Nanobody design against a potassium uptake protein

The target is a potassium uptake protein from Actinomycetes, possibly just one domain of it.

Target sequence: MVIGLGRFGSSLAGELVSRGSEVLAIDSRPDVVQRHADELTHTAVADTTDPESLRQLGVPQFRRAVVAIGTDLEASILTTSLLADFGIPHIWAKATSRQHGRILERVGAHHVVLPEHDMGERVAHLVTGRMLDYIEIEEDFALVKTLTPDEAVDRALGESRLRSKYGVTVVGVKRPGEEFTYATADTVVRKGDILIVAGQKDQVEEFADIT

Starting nanobody sequence: AVQLQASGGGFVQPGGSLRLSCAASGFTSSLKVMGWFRQAPGKEREFVSAIFSLGGTTYYADSVKGRFTISRDNSKNTVYLQMNSLRAEDTATYYCARARYLRLGDKGRLKPMDVWGQGTQVTVSS

Modelled complex:
Amino acid sequence: MVIGLGRFGSSLAGELVSRGSEVLAIDSRPDVVQRHADELTHTAVADTTDPESLRQLGVPQFRRAVVAIGTDLEASILTTSLLADFGIPHIWAKATSRQHGRILERVGAHHVVLPEHDMGERVAHLVTGRMLDYIEIEEDFALVKTLTPDEAVDRALGESRLRSKYGVTVVGVKRPGEEFTYATADTVVRKGDILIVAGQKDQVEEFADIT
Amino acid sequence: AVQLQASGGGFVQPGGSLRLSCAASGFTSSLKVMGWFRQAPGKEREFVSAIFSLGGTTYYADSVKGRFTISRDNSKNTVYLQMNSLRAEDTATYYCARARYLRLGDKGRLKPMDVWGQGTQVTVSS
Repeated sequence: MVIGLGRFGSSLAGELVSRGSEVLAIDSRPDVVQRHADELTHTAVADTTDPESLRQLGVPQFRRAVVAIGTDLEASILTTSLLADFGIPHIWAKATSRQHGRILERVGAHHVVLPEHDMGERVAHLVTGRMLDYIEIEEDFALVKTLTPDEAVDRALGESRLRSKYGVTVVGVKRPGEEFTYATADTVVRKGDILIVAGQKDQVEEFADIT
Repeated sequence: AVQLQASGGGFVQPGGSLRLSCAASGFTSSLKVMGWFRQAPGKEREFVSAIFSLGGTTYYADSVKGRFTISRDNSKNTVYLQMNSLRAEDTATYYCARARYLRLGDKGRLKPMDVWGQGTQVTVSS
């Protein structure tokens, strides 16, 4: 179930349908629902802050829900709280700020996402550094995709001692035209190889900047 | 072209039963929301029943709850209305309709219906 068909919610609902999931998509705005009605499997216009409306849609029977309400904080919080009261075991909620996310967790969201913040942070890393991709695991730990630094070229990773120098671990290597593989101390990297590197945010940023 | 054909109307005595059918053609996707409405002469068209595509969830007007049953056969693209314990006040032209999405409001779950079938007459009289 997906509640809120803004940019994030409609994209998510469409992707779930394309993957073969049966999705109930809900928004309080008739024009929004009408725009997506032919693309989505099951669509409804409802006030999701009204518990009787949710019962009439069969919402308490769902195991998974995504609250993708962005601009109306009251509706976001009330809807999330109602879903938790119904005992839905897996609730994802979109937050517009970390404070909003904390409130969503306290009212019963099991997973909170900040799509605009996370994408903005990802793009900032890409624009300002030599990162090819960036994935935050926790608030201060990340995986990054970067090019091989000159000091490691044509050397085994164990000889380069990147962990002791930079506090990072190379977990994967991709040579152009080949598949990713995991890395070992014996792995020899070459110019143009793509590395997957794990570590603290500051350390992986410092590592990416030497490339 | 999406088309709905309602059938199964007729004359019946009070307490009798009828089964209405609504066959759908020209749809390229699921039927979404299918519903039955009725209109007596000189009265506004009123909601009778609807069936939502998800889980076969059903909705009934209070005046028919417990007497009428809506169901669907997706293999035949057909929606049925089983009408039991008919009363004189059930006399009306019955219309089937389709909506692309379900709309819930303060009073219900029925608008907008975007495709309407031709009506079938139900007359309940001694």

The site on the target combines strand residues (L24 and H42 through A46), two helical patches (P30, V33, Q34, A37 and D38; S53, Q56 and L57) and nearby loop residues such as L40, T41 and F62. Numbering runs sequentially along each chain and follows no antibody scheme. Every structure and every statement about binding here comes from computation rather than experiment. Each design is compared with the parent sequence, meaning the best one so far.

1. S30D/Y101F changes two binder loops. S30 in CDR1 only grazes target T41, while Y101 in CDR3 lies against target V33, Q34, A37, T43 and V45. The predicted effect is strongly negative, and the parent sequence stays. No reliable binding mode emerges, and either the added charge or the missing hydroxyl could be responsible.

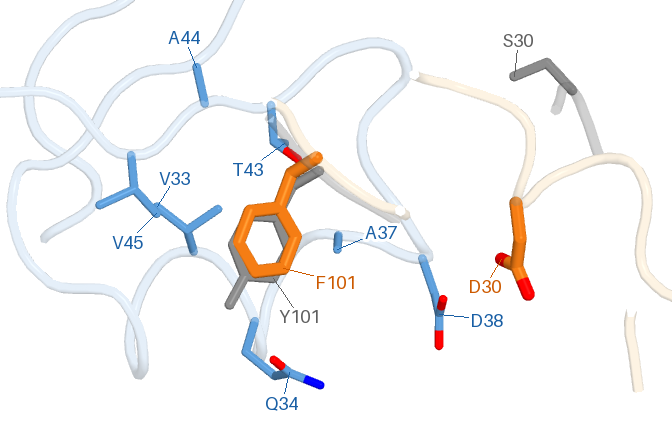
S30D/Y101F with target V33, Q34, A37, D38 and T43 through V45, showing old side chains in gray, new ones in orange and target residues in blue. Dashes in these pictures mark polar contacts in a single prediction; the description keeps to bonds found in a majority of the models.

2. L102T alters a CDR3 residue whose backbone hydrogen-bonds to the backbone of target T43 and V45, and which also rests against A44. The calculation heavily disfavors it. The nanobody can no longer be placed with confidence. Threonine has the same backbone groups, so the larger, nonpolar leucine side chain probably helps hold this strand-like pairing in place.

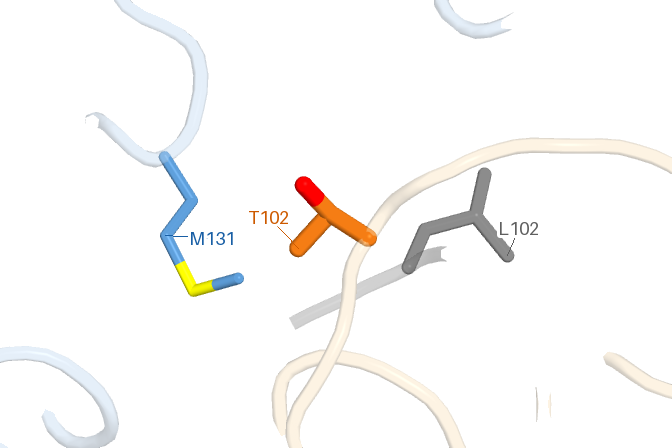
L102T with target M131, the old binder laid onto the new pose.

3. L102D/R103L replaces the same strand-pairing leucine together with its neighbor R103, which contacts target P30 and V45. This design is predicted to bind far worse and has no dependable pose. Burying a carboxylate beside the target strand is plausibly costly, although the share due to R103L is unknown.

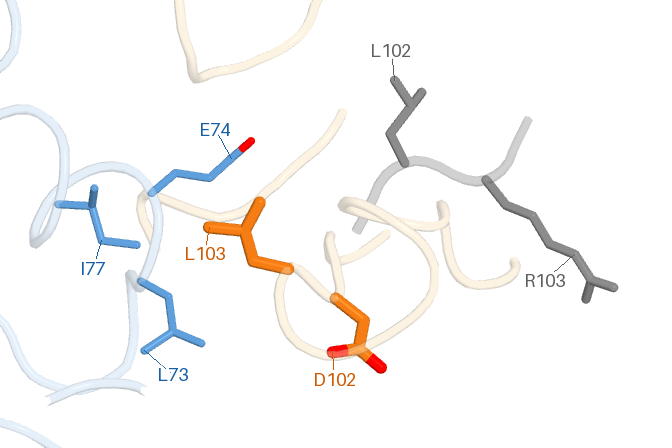
L102D/R103L with target L73, E74 and I77, the old binder superimposed on the new pose.

4. T57L changes a CDR2 threonine that only brushes target Q56. The replacement is predicted to be advantageous and enters the parent sequence. Binder L57 now meets the target's own L57, while binder L54 loses contact with target E22. The likely gain is a small hydrophobic contact that the shorter threonine does not make.

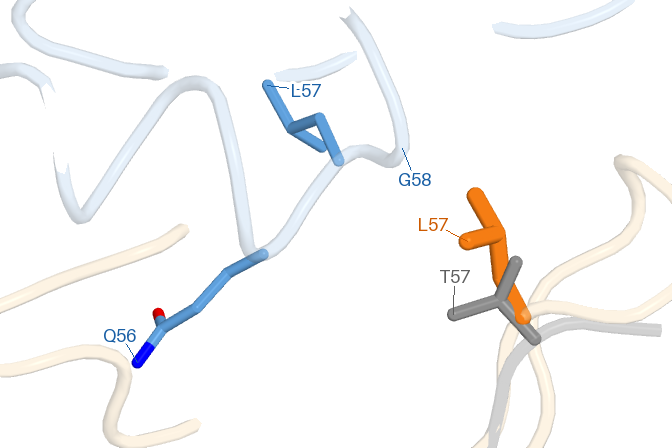
T57L beside target Q56, L57 and G58.

5. L102N puts an amide in place of the CDR3 leucine that lies along target T43, A44 and V45. It is predicted to be severely damaging, and no trustworthy complex results. Asparagine is neutral and close to leucine in size, which suggests that polarity, shared by all the replacements tried here, is the problem.

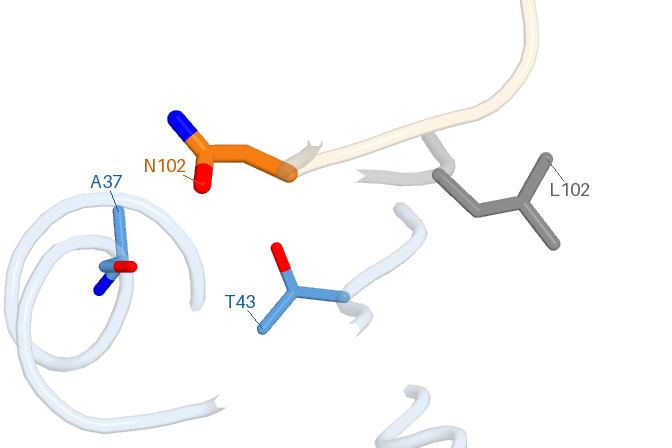
L102N with target A37 and T43, the old binder overlaid on the new pose.

6. Y59L/R103Y spans CDR2 and CDR3. Binder Y59 leans on target Q56 and hydrogen-bonds to its backbone, while R103 touches target P30 and V45. The pair is strongly disfavored by the calculation, which leaves the pose uncertain. Leucine cannot supply tyrosine's side-chain hydrogen bond, a possible cause, but this design does not separate the two replacements.

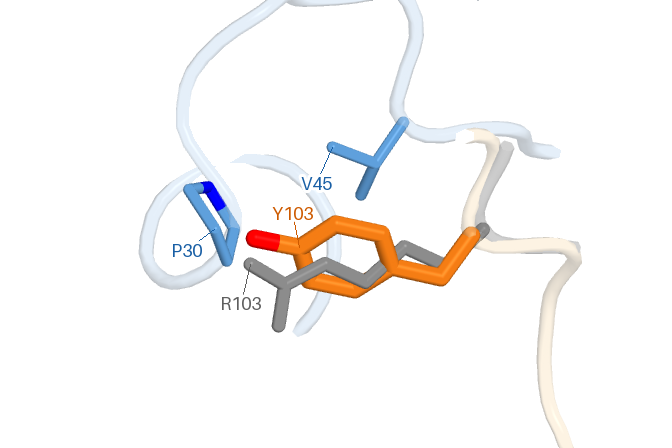
R103Y beside target P30 and V45.

7. P112A removes a CDR3 proline that has no lasting contact with the target. The predicted effect is positive, and A112 is carried forward. The alanine makes no steady contact either. Elsewhere, binder L104 gains contact with target Q56 and loses its backbone hydrogen bond to V45. These contacts do not explain the gain; releasing proline's backbone constraint may let the loop settle differently.

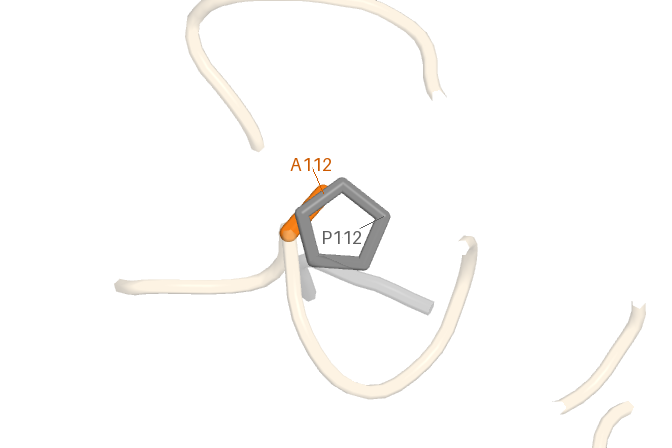
P112A, with no target residue near enough to be drawn.

8. S53L replaces the CDR2 serine that hydrogen-bonds to target H42. The design is predicted to bind worse, so serine stays. Leucine still touches H42 but without that bond. Binder K32 also loses its bond to the target A37 backbone and binder L54 leaves target F62, although L102 gains contact with target L57. The extra bulk probably displaces neighboring contacts.

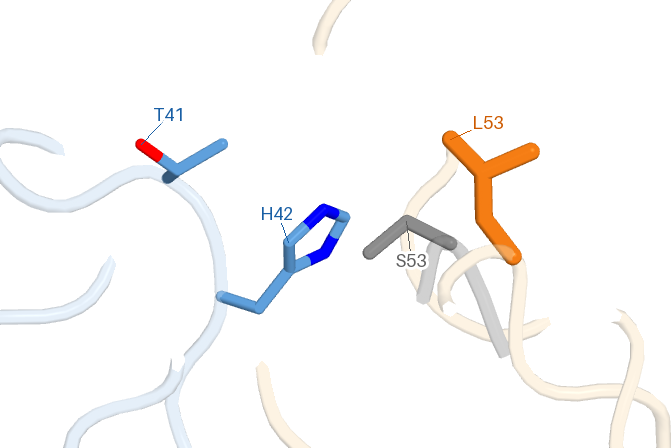
S53L beside target T41 and H42.

9. L104I swaps in an isomer of the CDR3 leucine that sits against target S53, Q56 and L57. The predicted effect is strongly negative. Yet isoleucine keeps those partners and adds target A46, and binder R109 gains a hydrogen bond to target Q56. The contacts do not account for the result. Branching closer to the backbone may strain the loop or fit the surface poorly.

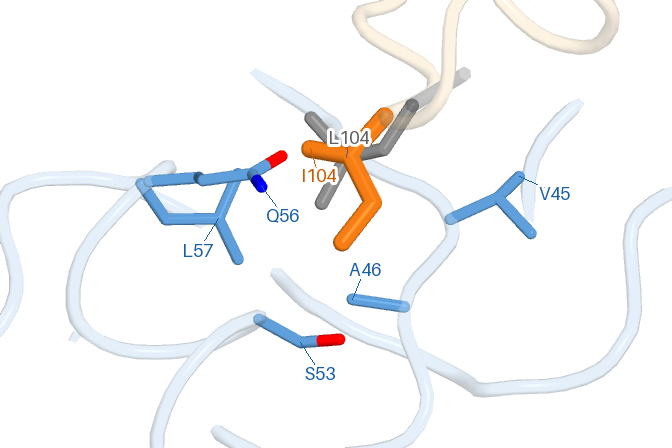
L104I among target V45, A46, S53, Q56 and L57.

10. Y101F, now alone, removes the hydroxyl from a ring that contacts target V33, Q34, A37, T43 and V45 and, in this parent sequence, hydrogen-bonds to Q34. It is predicted to be tolerated, with no clear gain, and is not kept. Phenylalanine preserves the ring contacts, and binder R109 gains a bond to target Q56. The hydroxyl seems dispensable, which casts suspicion on S30D in design 1, though the parent sequence differs.

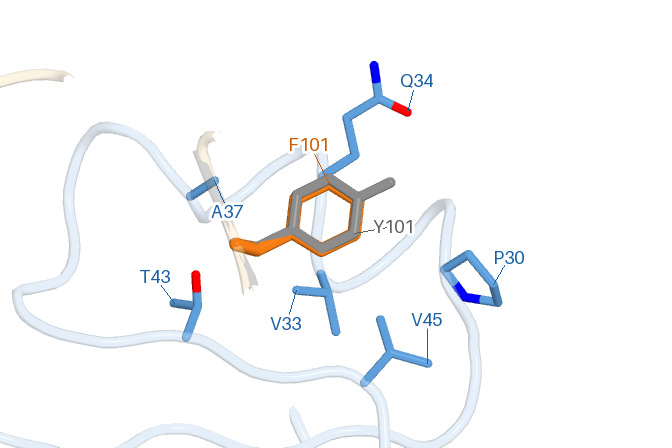
Y101F among target P30, V33, Q34, A37, T43 and V45.

11. L104D introduces a charge where the binder's leucine meets target S53, Q56 and L57. Predicted binding is far worse, and the model finds no convincing arrangement. Aspartate probably pays to shed its water beside target L57 while giving up leucine's hydrophobic contact.

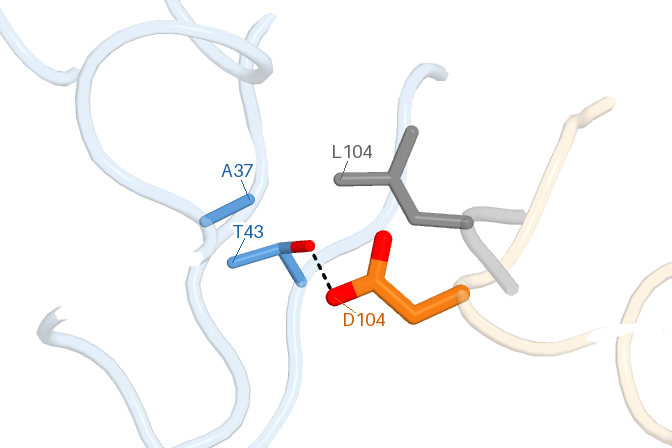
L104D with target A37 and T43, the old binder laid over the new pose.

12. R100N/R103Y replaces two CDR3 arginines. R100 forms a salt bridge with target D38, touches A37 and bonds to the Q34 backbone; R103 at this stage contacts target V45. The calculation favors the pair, and both join the parent sequence. N100 keeps the A37 contact, hydrogen-bonds to D38 and uses its backbone to bond to target T43, while Y103 covers target P30 and V45. Binder L104 regains its backbone bond to V45 and touches target A46, though binder K32 loses its bond to target T41. Closer pairing with the target strand may explain the gain, but neither replacement can be credited alone.

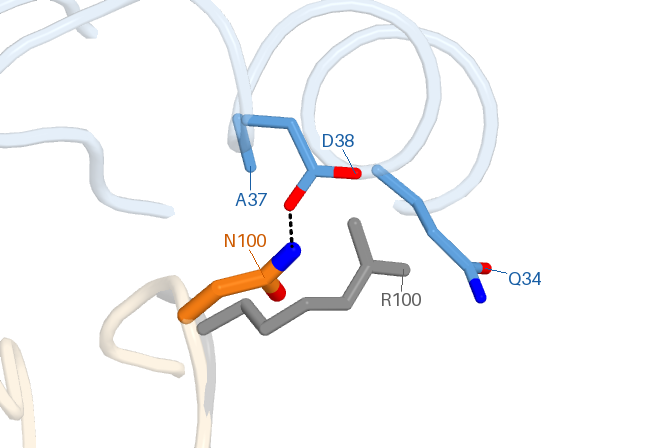
R100N beside target Q34, A37 and D38.

13. G55L adds a side chain at a CDR2 glycine with no persistent target contact. The predicted effect is neutral, and glycine stays. The leucine only skims target Q61, probably burying too little surface to matter.

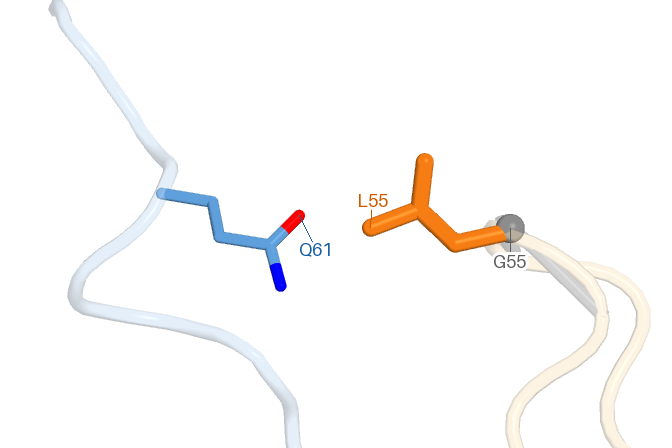
G55L near target Q61.

14. L54F/K107E combines a larger CDR2 side chain with a CDR3 charge reversal. Binder L54 lies against target L24, H42 and F62, with its backbone bonded to H42, while K107 has no steady partner. Predicted binding is about the same, and neither replacement is retained. F54 reproduces the leucine's contacts and E107 finds none, so the interface appears little altered.

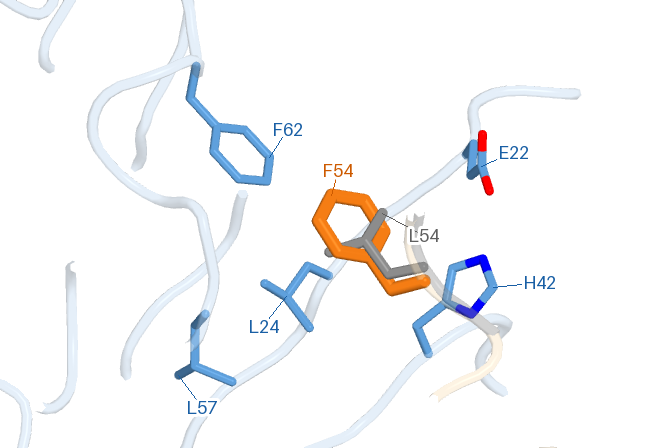
L54F among target E22, L24, H42, L57 and F62.

15. G55R places a long, charged side chain at the CDR2 glycine, which does not engage the target. It is predicted to be tolerated without benefit, leaving the parent sequence unchanged. R55 hydrogen-bonds to target Q61, but a bond at the rim of an interface may do little more than replace bonds to water.

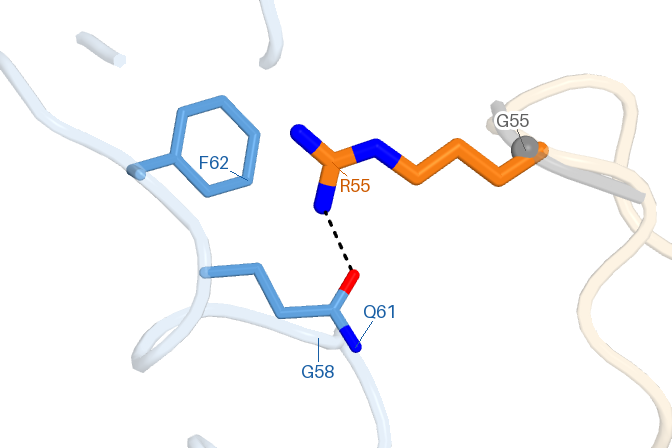
G55R near target G58, Q61 and F62.

16. L54F/G55L enlarges adjacent CDR2 residues, the leucine that touches target L24, H42 and F62 and the unengaged glycine. The calculation shows no clear preference, and the pair is not adopted. F54 keeps the same partners and the backbone bond to H42, and L55 just reaches target Q61. Extra hydrophobic bulk seems to add nothing here.

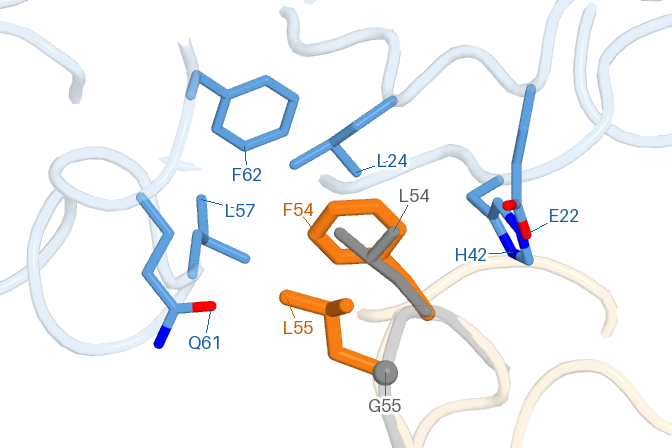
L54F/G55L with target E22, L24, H42, L57, Q61 and F62.

The best overall is design 12, which carries T57L/R100N/R103Y/P112A. It is predicted to bind far better than the starting nanobody, and its interface is modelled with confidence.

Final sequence: AVQLQASGGGFVQPGGSLRLSCAASGFTSSLKVMGWFRQAPGKEREFVSAIFSLGGLTYYADSVKGRFTISRDNSKNTVYLQMNSLRAEDTATYYCARANYLYLGDKGRLKAMDVWGQGTQVTVSS

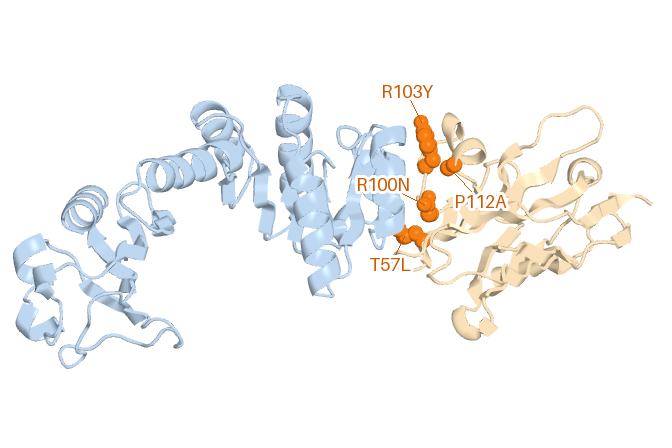
The whole final complex, with the target pale blue, the binder pale orange and side chains that differ from the start as orange spheres.

Against this target, the predictions favor a CDR3 that pairs with the strand at target T43 to V45 through the backbones of binder L102 and L104. Leucine is preferred at both: polar replacements are strongly disfavored, as is even isoleucine at 104. Binder position 101 suits an aromatic ring, with or without a hydroxyl. N100 and Y103 are favored as a pair, facing target D38 and P30 respectively, and alanine is preferred to proline at 112, away from the contacts.

In CDR2, the predictions favor a small hydrogen-bonding residue at binder position 53, flanked by F52 and either leucine or phenylalanine at 54, around target H42 and L24. Leucine at binder 57 suits target L57, and K32 in CDR1 bonds to the target backbone at A37 and L40. Bulk at binder 53 is best avoided. So are S30D and Y59L, although each is implicated only through a paired design. The replacements tried at binder 55 and 107 bring no predicted gain.